# Shaping a minibinder against an RNA recognition motif

The target is the RRM domain of tRNA selenocysteine 1-associated protein 1-like from Danio rerio.

Target sequence: FSVFVGDLTSEVDDYQLHQFFLKKFPSCKGAKVVTDPYGNSRGYGFVKFSDENEQKKALEEFQNASGLGGKPIRISIAVN

Starting minibinder: SSAARAREYERQFIQVLLQMPWELLERAARIVPLVMDAVARGRRAARRALRRARRVLGEIGGEPARRLLRLFERLVNQ

Backbone model:
């Protein structure tokens, strides 16, 4: 169960993204920030949960959250 | 506008990536900026990036990878 996380500032890496969600959501299993071939952040990434309820809570509760990179983040999930 | 179309394709890429197995997600996700940046550089760069995308996504396999490749083909060939 994964979420898309957008509007990340350039200093946010995999570890920071992972720790931000893990702090509230114990089922957070990992995070990946998408980078170009030179290692520069593209400003978005993905976070994985083992608990679907925590995926849904993260979508609602962490939507537009501050405290990660100093810019509100945007969260989406798969539709279908 | 072409900016609106680019955002539309990016949204579709993200939806397909969300269906990808986590273990393959990083490999597949890295192809997105490769193709997008190549399209901005021109048709020759876009065709080269598409060939690389076809190889990588072919190795990954599965429906999400094939779906992503079809989206890239539409973007490059429009």
């Amino acid at each position: 169960f994964s979420v898309f996380v957008g509007d990340l500032t350039s200093e946010v890496d995999d570890y920071q993204l992972h720790q931000f969600f893990l702090k509230k959501f114990p089922s957070c299993k990992g995070a990946k920030v998408v980078t170009d071939p030179y290692g520069n952040s593209r400003g978005y990434g993905f976070v994985k949960f083992s608990d679907e309820n925590e995926q849904k809570k993260a979508l609602e509760e962490f939507q537009n959250a501050s405290g990660l990179g100093g810019k509100p983040i945007r969260i989406s999930i798969a539709v279908n | 506008s072409s900016a609106a179309r680019a955002r539309e394709y990016e949204r579709q890429f993200i939806q397909v990536l969300l269906q990808m197995p986590w273990e393959l997600l990083e490999r597949a996700a890295r192809i997105v900026p490769l193709v997008m940046d190549a399209v901005a550089r021109g048709r020759r760069a876009a065709r080269r990036a598409l060939r690389r995308a076809r190889r990588v996504l072919g190795e990954i396999g599965g429906e999400p990878a094939r779906r992503l490749l079809r989206l890239f083909e539409r973007l490059v060939n429009q």

Every structure and binding outcome here comes from a model, and none from measurement.

## The target's sheet and the helices facing it

The binder's A29, on helix 2, only grazes target V34. Would A29->M give us a better binder than the starting design, our first reference?

Yes, the prediction is for a better one. M29 packs against target K32 and V34, while binder I14 gains contact with target F46 and binder L25 with target K32. The long, flexible side chain probably fills space that alanine leaves empty. This variant becomes the reference.

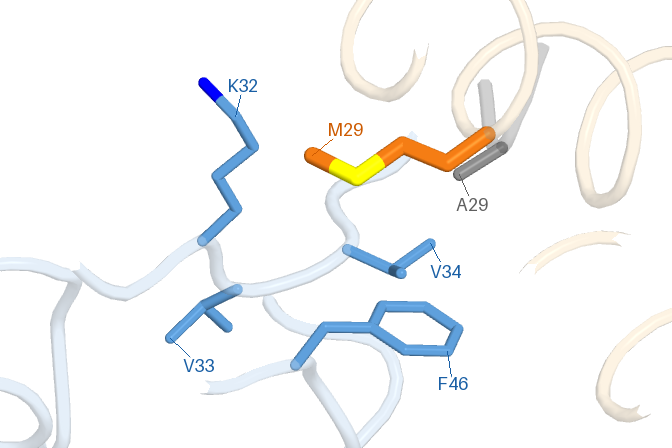
A29->M beside target K32, V34 and F46, with the old side chain gray, the new one orange and target residues blue. Each close-up shows one of several predicted models, with close polar atoms joined by dashes; the text follows the consensus of the predictions, so the two can differ.

On helix 1, binder I14 rests against the target aromatics F4, Y44 and F46. Does I14->P gain or lose affinity?

It loses predicted affinity. Proline keeps only the F4 contact. It covers less of the aromatic patch and, lacking a backbone NH, may also disturb the helix. I14 stays.

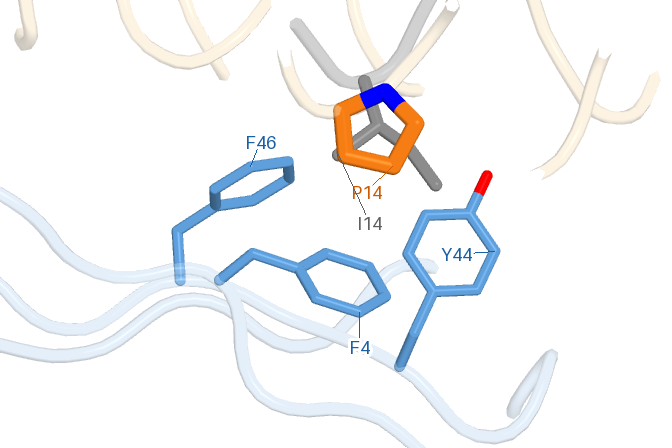
I14->P with target F4, Y44 and F46.

One turn earlier, binder E10 hydrogen-bonds to target Y44. What happens to binding with E10->D?

Modelled binding goes down, so we keep E10. Aspartate has no stable contact with the target. The charge is the same, but a side chain one carbon shorter apparently cannot reach the tyrosine.

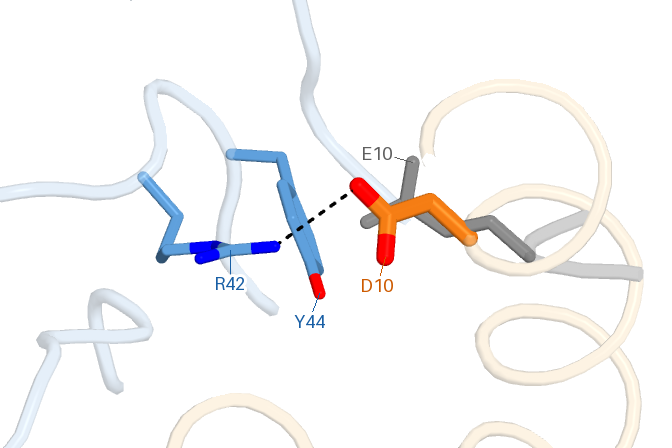
E10->D near target R42 and Y44.

Binder L17 packs on target F46, and binder L25 on target K32 and F46. Is a variant with L17->A and L25->I worse at binding than the reference?

Yes, it is predicted to be worse. Both new residues still touch F46, but I25 loses K32. Binder Q15 also loses target A78, though binder E10 gains a salt bridge to target R42. Poorer packing around F46 is plausible, but we cannot apportion blame. Both leucines stay.

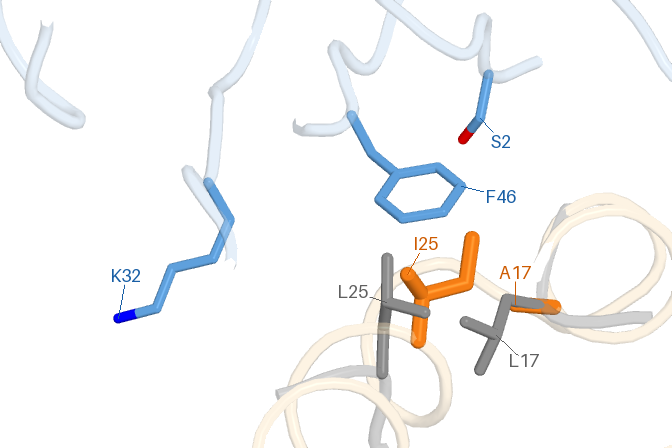
L17->A and L25->I with target S2, K32 and F46.

## Around the target's R42 loop

Binder V32, on helix 2, only brushes target Y44. Would V32->R give us a better binder?

No, the model predicts a far worse one. The arginine puts positive charge close to target R42. Binder P33 loses its packing on target V34 and R42, and binder D37 its salt bridge to R42. Repulsion probably pushes this stretch of helix away. We keep V32.

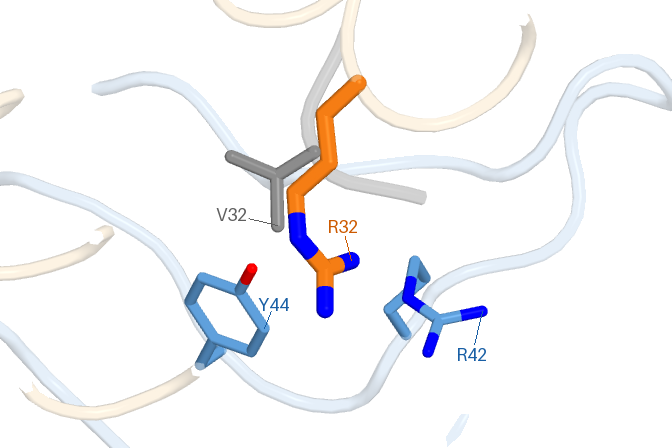
V32->R near target R42 and Y44.

Next door, binder P33 packs against target V34 and R42. Does P33->M gain or lose affinity?

It gains predicted affinity and becomes the reference. M33 keeps both contacts and adds target D36. Binder D37 trades its R42 salt bridge for packing on target P37 and a hydrogen bond to target Y38, while binder E10 now pairs with R42. Binder Q15 loses its hydrogen bond to the target's I77 backbone. The helix may benefit from shedding proline for a residue that fits beside this loop.

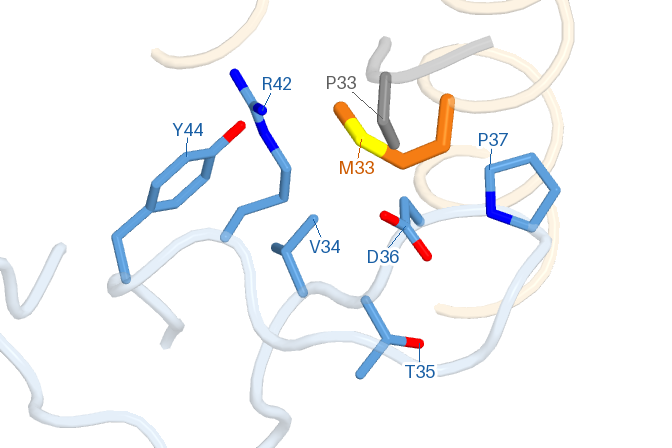
P33->M with target V34, D36, P37 and R42.

Binder E10 now forms a salt bridge with target R42, and both packs against and hydrogen-bonds to target Y44. What happens to binding with E10->Y?

Predicted binding falls sharply. The model cannot place this variant confidently, so we have no new contacts to read. Tyrosine is bulkier and uncharged; together with the aspartate step, this suggests that the site needs both glutamate's charge and its length. E10 stays.

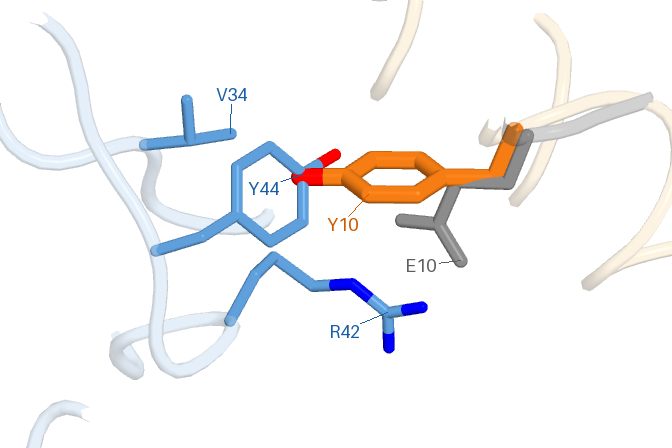
E10->Y laid onto the earlier design's pose, near target V34, R42 and Y44.

## Across the strands and the V79 loop

Binder L18 nestles among target S2, V3, F4, F46, I77 and A78, while binder M29 touches target K32, V34 and F46. Is L18->M with M29->A worse at binding than the reference?

Yes, far worse in the prediction. M18 loses S2 and V3, A29 merely skims V34, and binder L25 loses K32. Undoing our first step probably accounts for some of this, but the cost of L18->M alone is unknown. Neither mutation is kept.

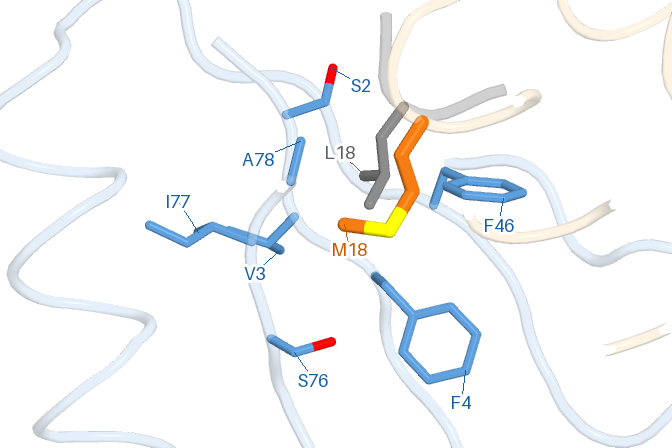
L18->M with target S2, V3, F4, F46, I77 and A78.

Binder Q15 hydrogen-bonds to the backbone of target V79, and binder L17 lies against target F46. Would Q15->T with L17->V give us a better binder?

No, we should expect a much worse one. T15 only grazes target A78 and V79, while V17 still touches F46. Binder E10 loses its R42 salt bridge, and binder E10 and I14 lose their packing on target Y44, despite new contacts along helix 2. Shorter, beta-branched residues may unsettle helix 1, though either mutation could be responsible. The reference stands.

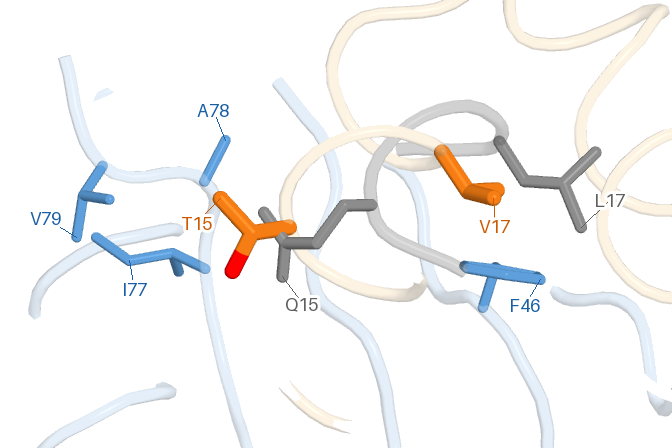
Q15->T and L17->V with target F46, I77, A78 and V79.

## Helix 2, from target K32 to P37

Binder E26 packs against target K32 and forms a salt bridge with it. Does E26->T gain or lose affinity?

It gains, according to the model, and T26 joins the reference. Threonine hydrogen-bonds to K32 instead. Exposed salt bridges often contribute little, so a compact polar partner may suit this lysine, but the contacts alone do not explain the gain.

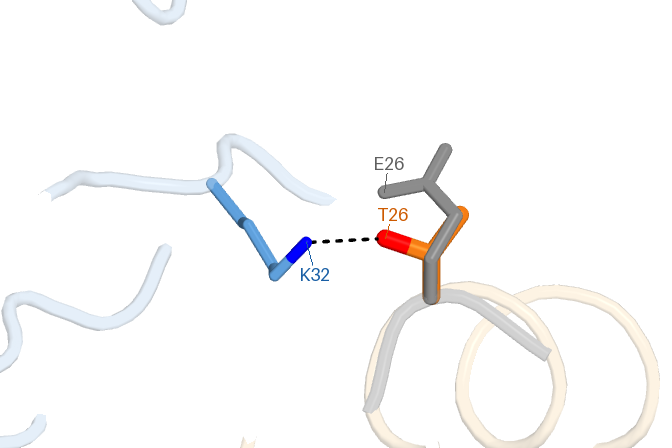
E26->T beside target K32.

Back at binder M33, the side chain lies against target V34, D36 and R42. What happens to binding with M33->W?

Computed binding drops steeply. Tryptophan touches target D36, P37 and R42 but loses V34, and binder D37 no longer packs on P37. The rigid ring may sit awkwardly against the loop. We keep M33.

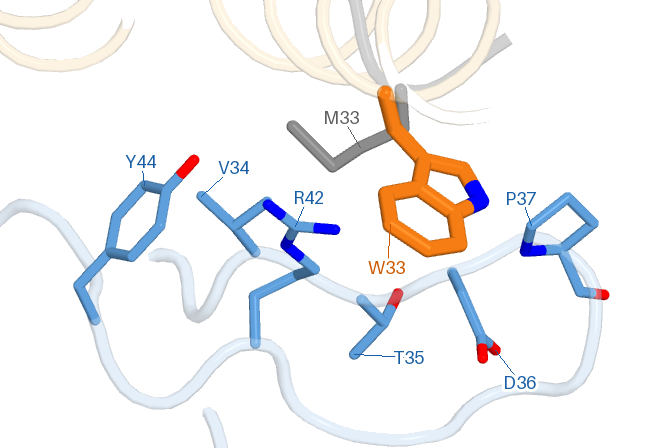
M33->W with target V34, D36, P37 and R42.

Starting again from that methionine and its contacts with target V34, D36 and R42, is M33->L worse at binding than the reference?

Yes, far worse by prediction. Leucine retains V34 and R42 but loses D36, and binder D37 again loses target P37. Since leucine is close to methionine in size, its branched shape is the likelier problem. M33 stays.

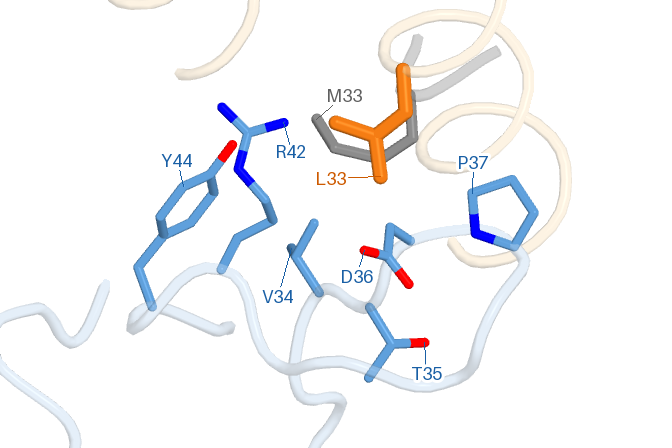
M33->L with target V34, D36, P37 and R42.

## The rim, the strands and the binder's outer positions

Binder Q19, on helix 1, lightly touches target A78, V79 and N80, while binder L75, on helix 4, has no lasting target contact. Would Q19->H with L75->F give us a better binder?

Yes, a better one is predicted, and both mutations enter the reference. H19 only brushes A78 and V79, and F75 makes no stable contact either. The contacts do not explain this gain, and we cannot credit either mutation alone.

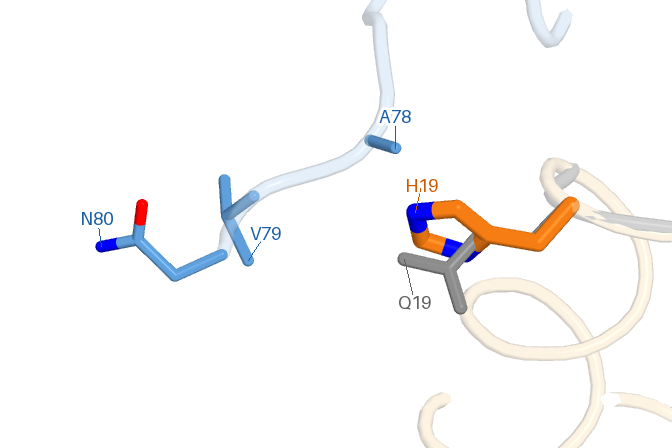
Q19->H near target A78, V79 and N80.

Binder Q15 packs on target V79 and hydrogen-bonds to its backbone. Binder W22, on helix 2, spreads across target G30, A31, K32, F46, V47 and K48. Does Q15->M with W22->E gain or lose affinity?

It loses a great deal of predicted affinity, and no reliable bound arrangement emerges. Methionine cannot supply glutamine's side-chain hydrogen bond, and glutamate cannot cover the strands as an indole ring does. Either loss could matter, and both original residues stay.

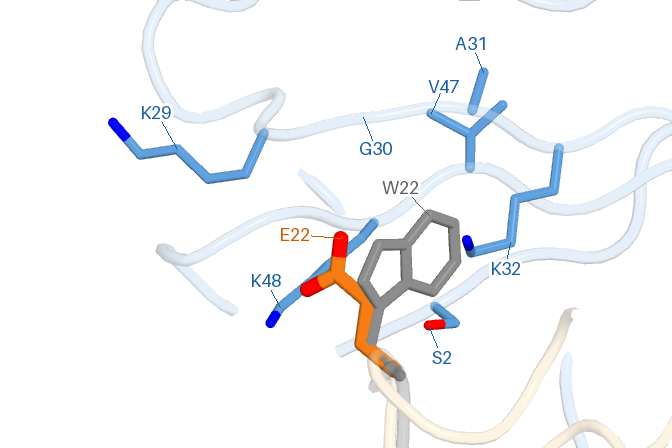
W22->E laid onto the earlier design's pose, with target G30, A31, K32, V47 and K48.

Neighboring binder E23 makes only glancing contact with target K48. What happens to binding with E23->Q?

Predicted binding stays about the same. Glutamine touches K48 just as lightly, suggesting that the negative charge contributes little here. The reference keeps E23.

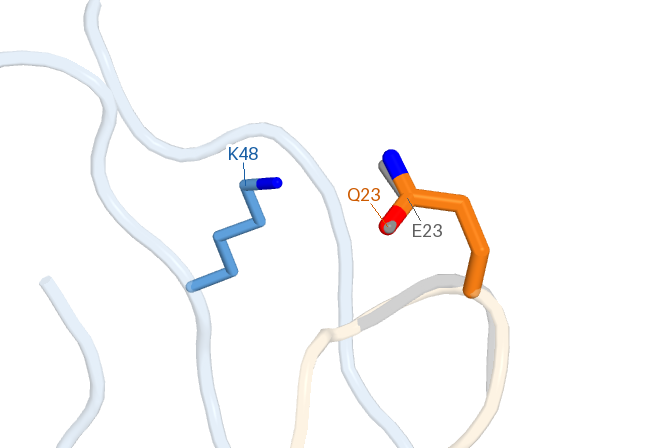
E23->Q near target K48.

Binder M29 reaches target K32, V34 and F46. Is M29->V worse at binding than the reference?

Yes, it is modelled as worse. Valine packs only on V34, and binder L25 and T26 both lose their contacts with K32. Like alanine, valine seems too short for this space, so M29 stays.

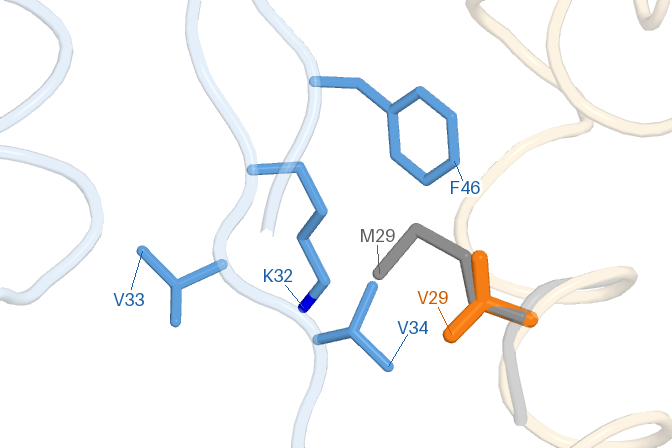
M29->V with target K32, V34 and F46.

Binder R67, on helix 4, has no persistent contact with the target. Would R67->Q give us a better binder?

No, the prediction is for an equivalent one. Glutamine makes no stable contact either, so the position probably has little role in recognition. We keep R67.

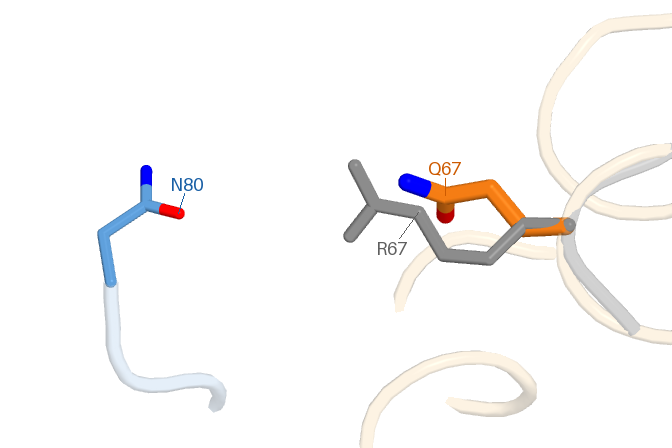
R67->Q with target N80.

Binder M33 still packs against target V34, D36 and R42. Does M33->A gain or lose affinity?

Neither; predicted affinity is about unchanged, and M33 stays. Alanine only skims target V34 through P37 and R42. Binder D37 loses target Y38, but binder M36 now packs on R42, perhaps compensating. Methionine's own contacts thus look dispensable, and avoiding an awkward shape seems to matter more than filling the space.

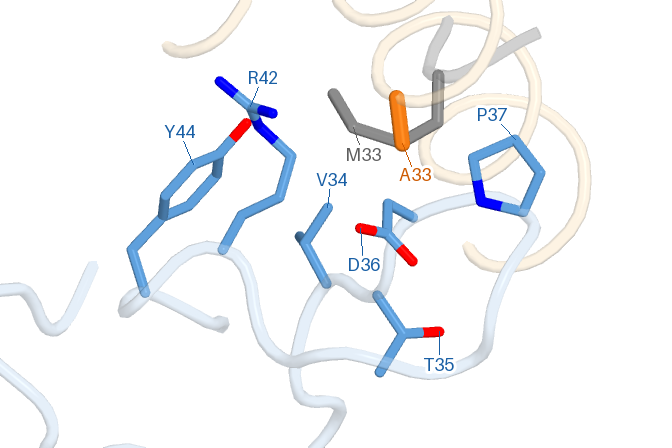
M33->A with target V34, T35, D36, P37 and R42.

## The interface as a whole

The best design carries Q19->H, E26->T, A29->M, P33->M and L75->F. It is predicted to bind far better than the starting design, with a confidently modelled interface.

Final sequence: SSAARAREYERQFIQVLLHMPWELLTRAMRIVMLVMDAVARGRRAARRALRRARRVLGEIGGEPARRLLRLFERFVNQ

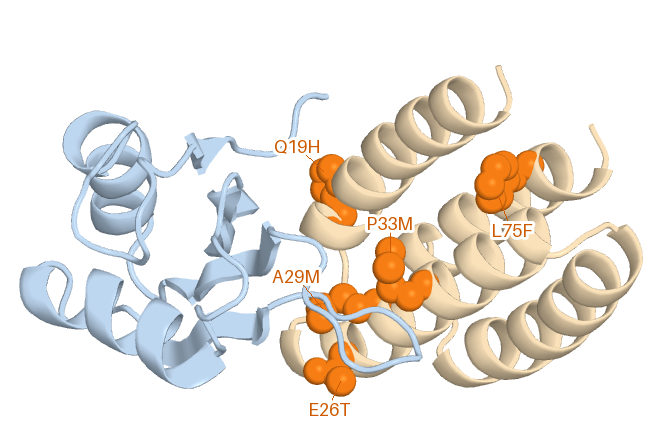
The final complex, with the target pale blue, the binder pale orange and side chains that differ from the start as orange spheres.

What, then, does this target want? The predictions favor hydrophobic cover over its sheet, around F4, Y44 and F46. Binder I14, L17, L18, W22 and L25 provide it, though only I14 is tested alone. Binder position 29 favors methionine, long enough to span target K32, V34 and F46.

At the edges, the predictions favor glutamate at binder position 10, reaching target R42 and Y44, and threonine at 26, bonding to target K32. Binder Q15 and D37 add hydrogen bonds to the target's V79 backbone and Y38, though their separate worth is unknown. Binder position 33 prefers flexible methionine or small alanine, while 23 and 67 tolerate glutamine.

On the binder, the predictions argue against proline at 14 or 33, leucine or tryptophan at 33, short side chains at 29, aspartate or tyrosine at 10, and arginine at 32, beside the target's own R42.